Single swaps in a nanobody against a Myb-like domain-containing protein

The starting design was a 119-residue nanobody (VHH) that the prediction could not seat reliably on its target, a Myb-like domain-containing protein or possibly one domain of it. All structures and binding effects here came from computation, not experiment.

Target sequence: MADFYVDSSGFKRYKNSKRLMFNPELFPNHKTKWSKEDEIDLVGYRQTMKWEDIALMLGRTPGVCMEKMRSIKRNGKYNLYLKKFKEI

Starting nanobody: EVQLVESGGGLVQPGGSLTLSCAASGSSFRIYLRAWYRQAPGKKRELVAGISRSGRTYYMDSVKGRFTISRDNAKNSVYLQMNSLRAEDTAVYYCAANVNLGGDPYAYWGQGTLVTVSS

A model of the two together, with the target as the first chain:
Amino acid sequence: MADFYVDSSGFKRYKNSKRLMFNPELFPNHKTKWSKEDEIDLVGYRQTMKWEDIALMLGRTPGVCMEKMRSIKRNGKYNLYLKKFKEI
Amino acid sequence: EVQLVESGGGLVQPGGSLTLSCAASGSSFRIYLRAWYRQAPGKKRELVAGISRSGRTYYMDSVKGRFTISRDNAKNSVYLQMNSLRAEDTAVYYCAANVNLGGDPYAYWGQGTLVTVSS
């Protein structure tokens, strides 16, 4: 059981990491399939943006975004997606 | 280098409207994300609205239905139409742009424009 607190805006956050917890109003794409475009955006946005803002832009929790990034790196696609993002 | 210039802030009564504008200028850049952030005194800067290269939009929950982000790519400009303003919307509003400049990603911020909602 995770400990959480409610921030000053009324949103639940994990106590240890301070990351936003799932909220369907903040993260409408939760548990939906990642498009290739969204994966490329994730890699590119991370070059200049913090996780919370990336999560809000993509409609997916920060934890899900972080795990997807780890998966992209494990699958050897990180440099490819970064290159594709830079070509846009 | 890229420069962002915000305009349109001011003093307005509750229920009023303002339109913020942000123009990006510079050489050899492409913009792939534009956003409006705001920072109230004593608070952390927070993402208010964003628009991606494909036109996908994001709005923080407290502004949905009241604020509209839009862009004009030919003018490298982004706008925030703010309607039904409330005292809680009082903040300095910052334009942010993530750009590709010379093949590398950068984030740029404007200087900020103050919006005050007070009776």

Residues were numbered sequentially along each chain, not by an antibody scheme. Each variant was made from the template, meaning the best design up to that point.

The first swap was I51Y in the binder's CDR2. Without a dependable pose, I51 had no contacts to assign. The variant was about level with the start by the score and was not kept. Its placement on the target remained uncertain.

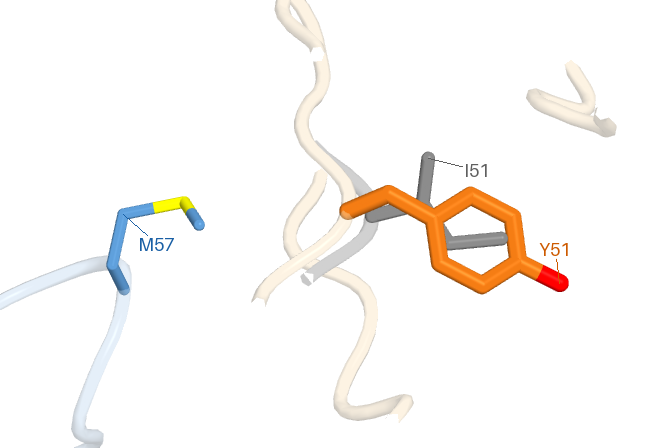
The I51Y swap, with the old side chain in gray, the new one in orange and target M57 in blue. The close-ups each come from a single predicted structure, whose polar contacts are dashed; a bond that most other predictions lack is treated as absent in the text.

Y106R replaced a CDR3 tyrosine whose contacts were likewise unknown. This variant came out ahead in the prediction and became the template. The nanobody now had a defined pose, although R106 only grazed target T48, too little contact to explain the gain.

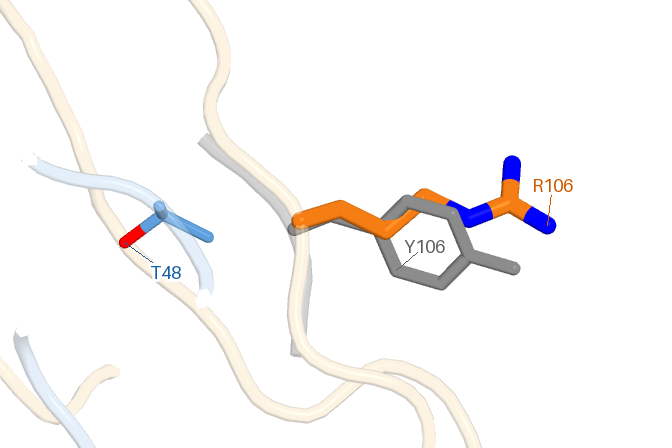
Y106R, shown with target T48.

S52F put a phenylalanine in place of a CDR2 serine that lightly touched target Y45 and M57. The swap was expected to hurt and was dropped. The complex no longer had a reliable arrangement, perhaps because a large ring could not fit where the serine had been.

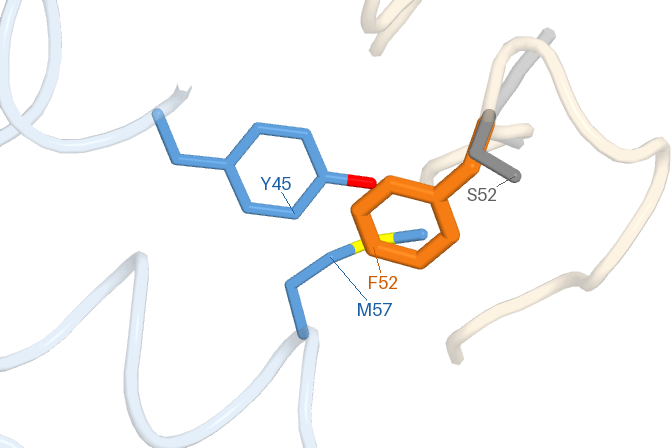
S52F laid onto the template's pose, beside target Y45 and M57.

In CDR3, N98D changed an asparagine that formed a hydrogen bond with target T48. The variant was inferior by the score, so N98 stayed. No trustworthy pose emerged. Aspartate has nearly the same shape as asparagine, so the likely cost was its charge or the loss of the amide's hydrogen-bond donor.

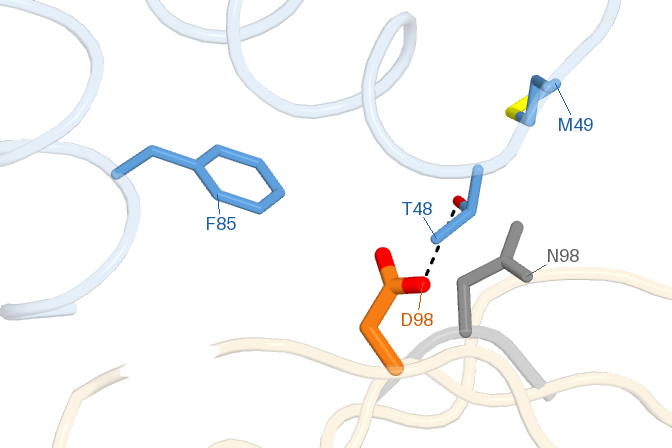
N98D, with target T48, M49 and F85.

Y58W enlarged a CDR2 ring that rested against L56 and M57 on a target helix. It came out behind in the prediction and was set aside. The variant could not be placed with confidence, and the two fused rings of tryptophan may have been too bulky for this hydrophobic patch.

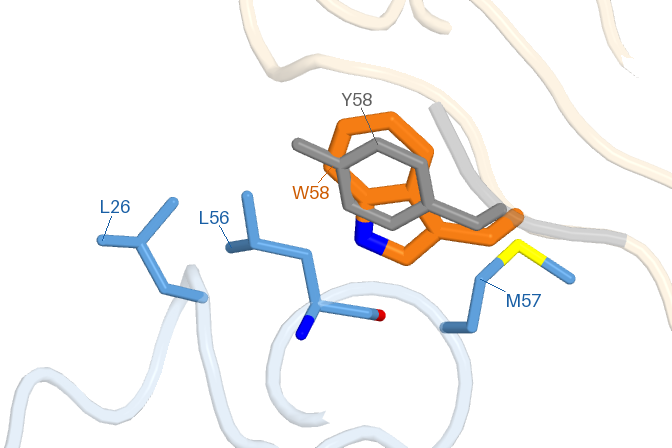
Y58W, with target L26, L56 and M57.

Y58M exchanged the same tyrosine, lying on target L56 and M57, for a flexible hydrophobic chain. This variant was expected to be a weaker binder, and the template stood. Its pose was also uncertain, suggesting that hydrophobicity alone did not replace a flat, rigid ring.

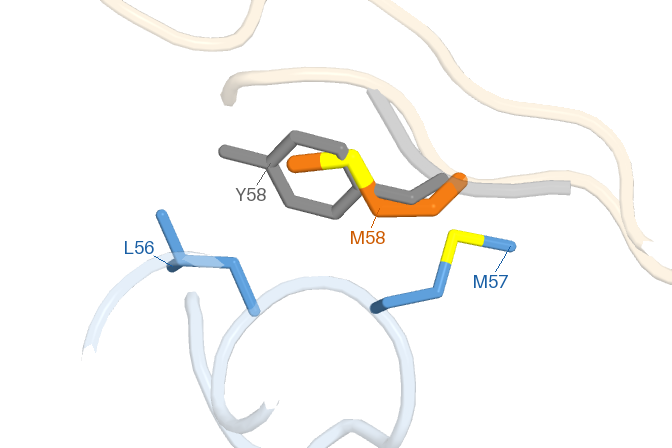
Y58M beside target L56 and M57.

With Y58L, a branched aliphatic side chain replaced the ring that met target L56 and M57. The result was inferior by the score and was discarded. Again there was no clear binding geometry. Taken with tryptophan and methionine, leucine pointed to a need for a particular shape here.

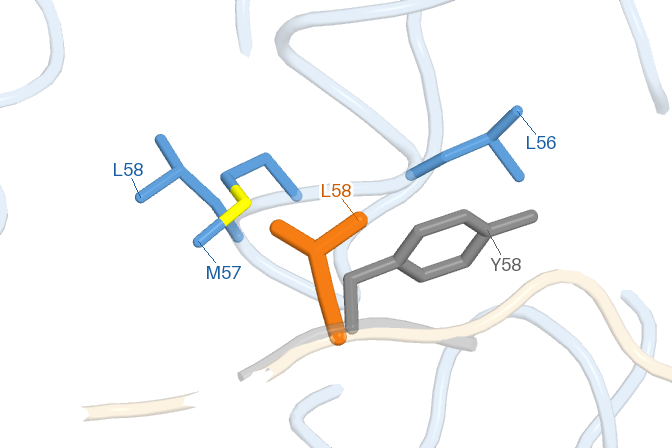
Y58L overlaid on the template's pose, with target L56, M57 and L58.

G50M added a side chain to a CDR2 glycine that just brushed target M57. The prediction put the variant behind, and glycine was retained. The pose became unreliable, possibly because methionine occupied space the target needed for a close approach.

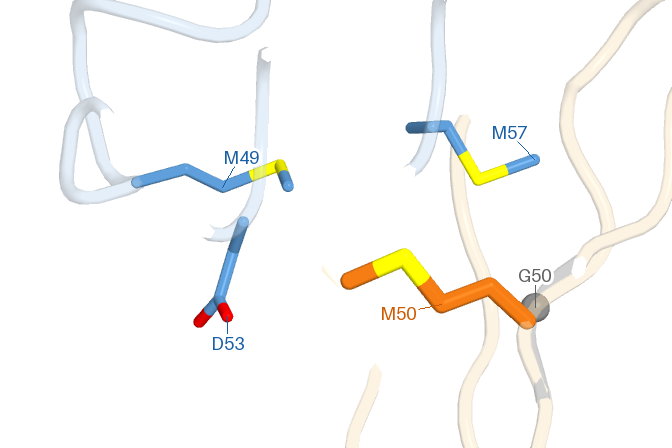
G50M, with target M49, D53 and M57.

S52D, made on a template that still carried only Y106R, replaced the serine at the edge of target Y45 and M57. It was superior by the score and was carried forward. D52 formed a hydrogen bond to target Y45 and packed against both that ring and target M57, while binder L33 also gained contact with Y45. The new carboxylate lay close to the like charge of target D41, but the hydrogen bond and closer packing apparently outweighed any repulsion.

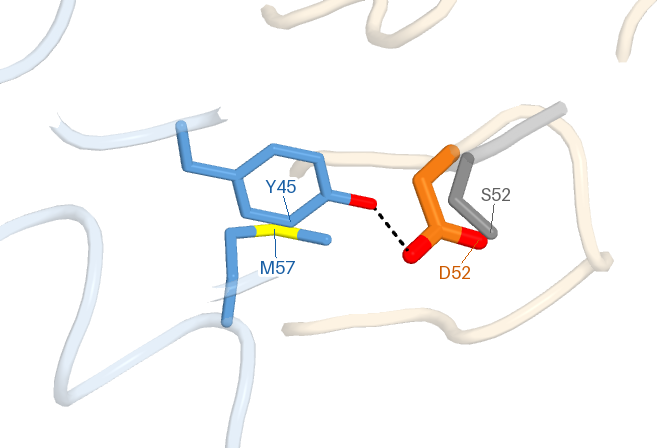
S52D beside target Y45 and M57.

D52T put a neutral threonine in place of that aspartate, which bonded to target Y45, packed against Y45 and M57, and sat near target D41. The variant came out far behind in the prediction, so D52 stayed. T52 only skimmed target D41, Y45, M57 and L58. Binder P105 gained packing on target F85, but binder Y32 lost its hydrogen bond to target T48, binder R56 its salt bridge with target D41, and binder N98 its packing on target M49. Aspartate seemed to help position all three CDR loops on the target.

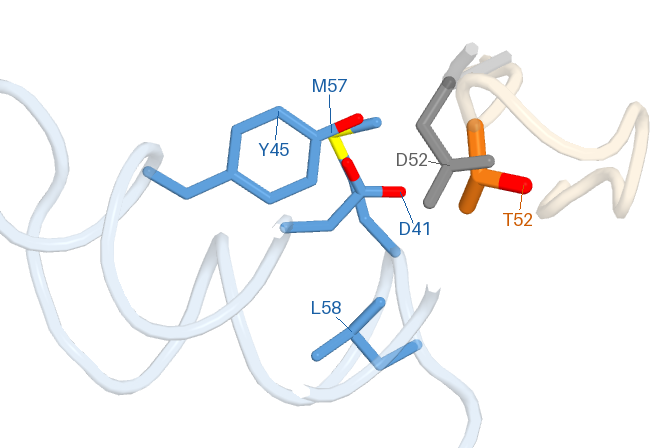
D52T, with the earlier binder laid onto the new pose beside target D41, Y45, M57 and L58.

Y58F removed the hydroxyl from the tyrosine covering target L56 and M57. It was expected to make little difference, and the template kept Y58. F58 packed against the same residues, implying that the six-membered ring mattered and the hydroxyl was dispensable.

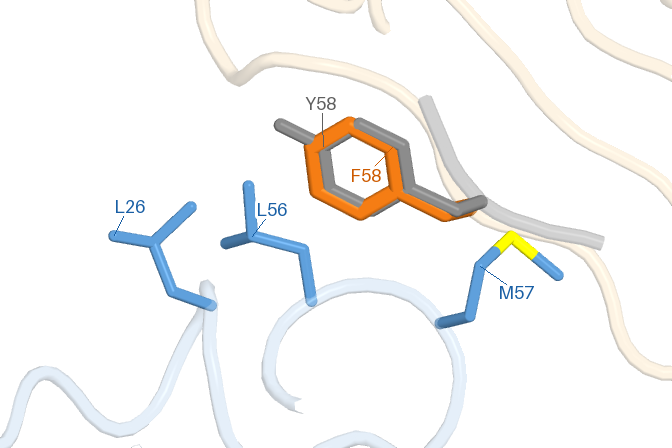
Y58F, with target L26, L56 and M57.

Y58W was then tried with D52 in place, where the tyrosine still lay against target L56 and M57. It was far inferior by the score and was not adopted. W58 kept that packing and added a hydrogen bond to the backbone of target L56, but binder N98 lost its packing on target M49. The larger ring may have shifted the binder at a cost the extra bond could not repay.

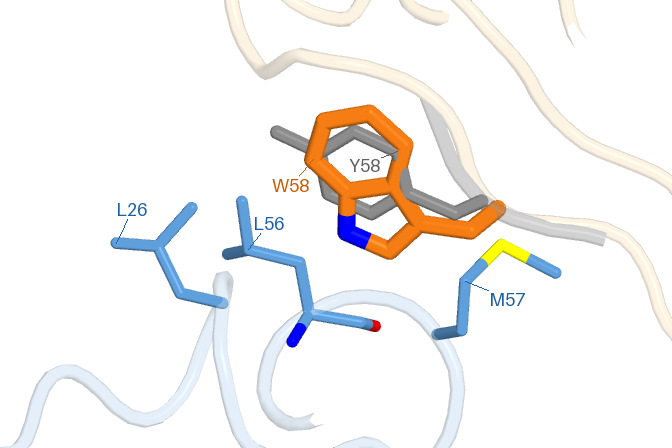
Y58W on the D52 template, with target L26, L56 and M57.

R53L substituted leucine for a CDR2 arginine that leaned on target I88, the last residue of the sequence. The variant was expected to be a much weaker binder and was dropped. It had no dependable pose, so the cause was unclear, though arginine's reach or polar tip may have been needed.

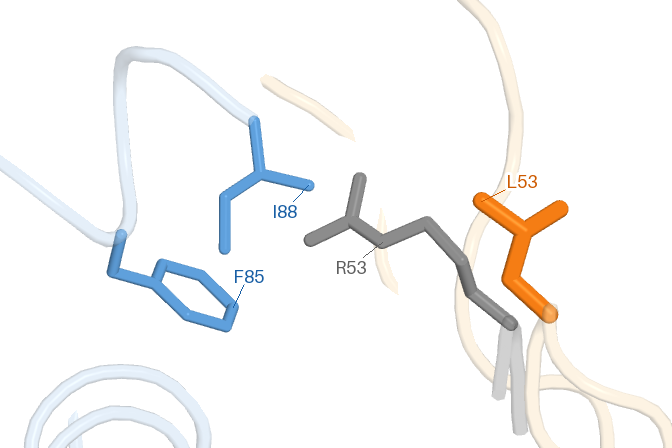
R53L laid onto the template's pose, with target F85 and I88.

R53T placed a short polar residue where the same arginine met target I88. It came out behind in the prediction, leaving R53 in place. T53 made no consistent contact with the target. As with leucine, a shorter, uncharged side chain appeared unable to do arginine's job.

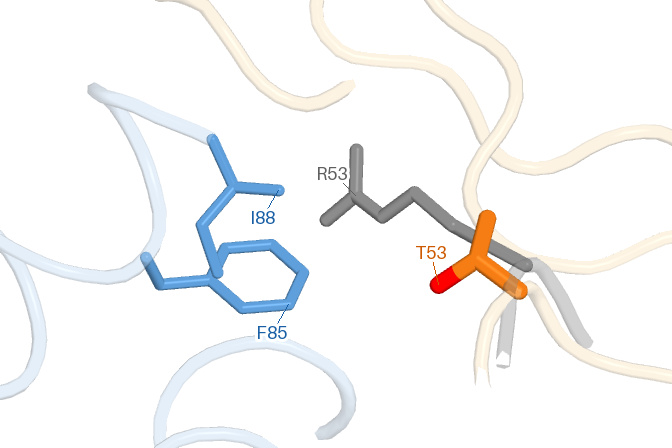
R53T, shown with target F85 and I88.

N100I replaced a CDR3 asparagine that was hydrogen-bonded to the backbone of target K86. The swap was expected to help and joined the template. I100 gave up that bond and packed against target F85. Elsewhere, binder R53 gained a hydrogen bond to the backbone of target F85, binder D104 a salt bridge with target K86, and binder A107 packing on target T48. A hydrophobic partner for the phenyl ring probably let CDR3 settle more closely.

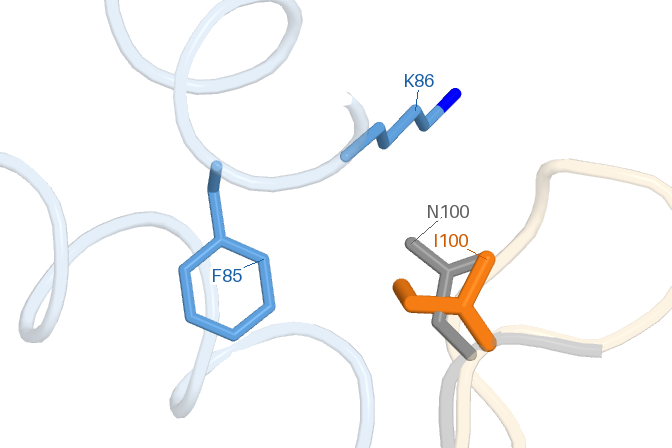
N100I beside target F85 and K86.

D52S restored the original serine in this new template, where aspartate bonded to target Y45, packed on target M57 and remained near target D41. The reversion was inferior by the score and was not kept. S52 made only glancing contact with target Y45 and M57. Binder L33 lost its packing on target Y45, and binder R56 its salt bridge with target D41. This supported the idea that D52 helped hold its neighbours in position.

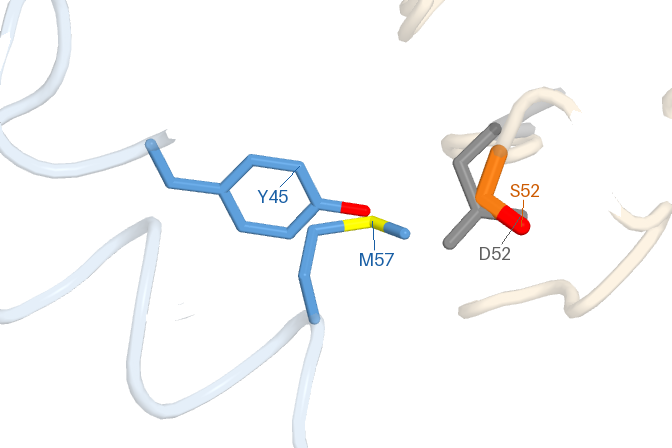
D52S beside target Y45 and M57.

The best design overall was S52D/N100I/Y106R. It came out far ahead of the start in the prediction, although confidence in its modelled interface was only moderate.

Final nanobody: EVQLVESGGGLVQPGGSLTLSCAASGSSFRIYLRAWYRQAPGKKRELVAGIDRSGRTYYMDSVKGRFTISRDNAKNSVYLQMNSLRAEDTAVYYCAANVILGGDPRAYWGQGTLVTVSS

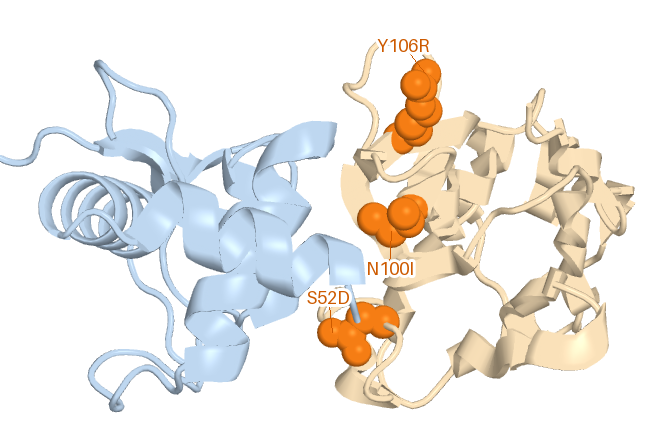
The whole final complex, with the target in pale blue, the binder in pale orange and the S52D/N100I/Y106R side chains as orange spheres.

The predictions favored a binder that covered two largely hydrophobic areas of the target and made polar contacts around them. At target Y45, L56 and M57, they preferred aspartate at binder position 52, bonded to Y45, and tyrosine or phenylalanine at 58. Binder L33 and framework L47 added packing, framework Y37 bonded to target D53, and binder R56 formed salt bridges with target D38 and D41.

At target F85, K86 and I88, they favored hydrophobic isoleucine at binder position 100 and a long arginine at 53 that reached the target backbone, supported by packing from binder P105 and a salt bridge from binder D104. Between the two areas, binder Y32 and N98 made hydrogen bonds to target T48. Arginine was preferred to tyrosine at binder position 106, for reasons the contacts did not reveal. The binder changes to avoid, by these predictions, were methionine at 50, phenylalanine, threonine or a return to serine at 52, shorter neutral residues at 53, an oversized ring or a nonaromatic chain at 58, and aspartate at 98.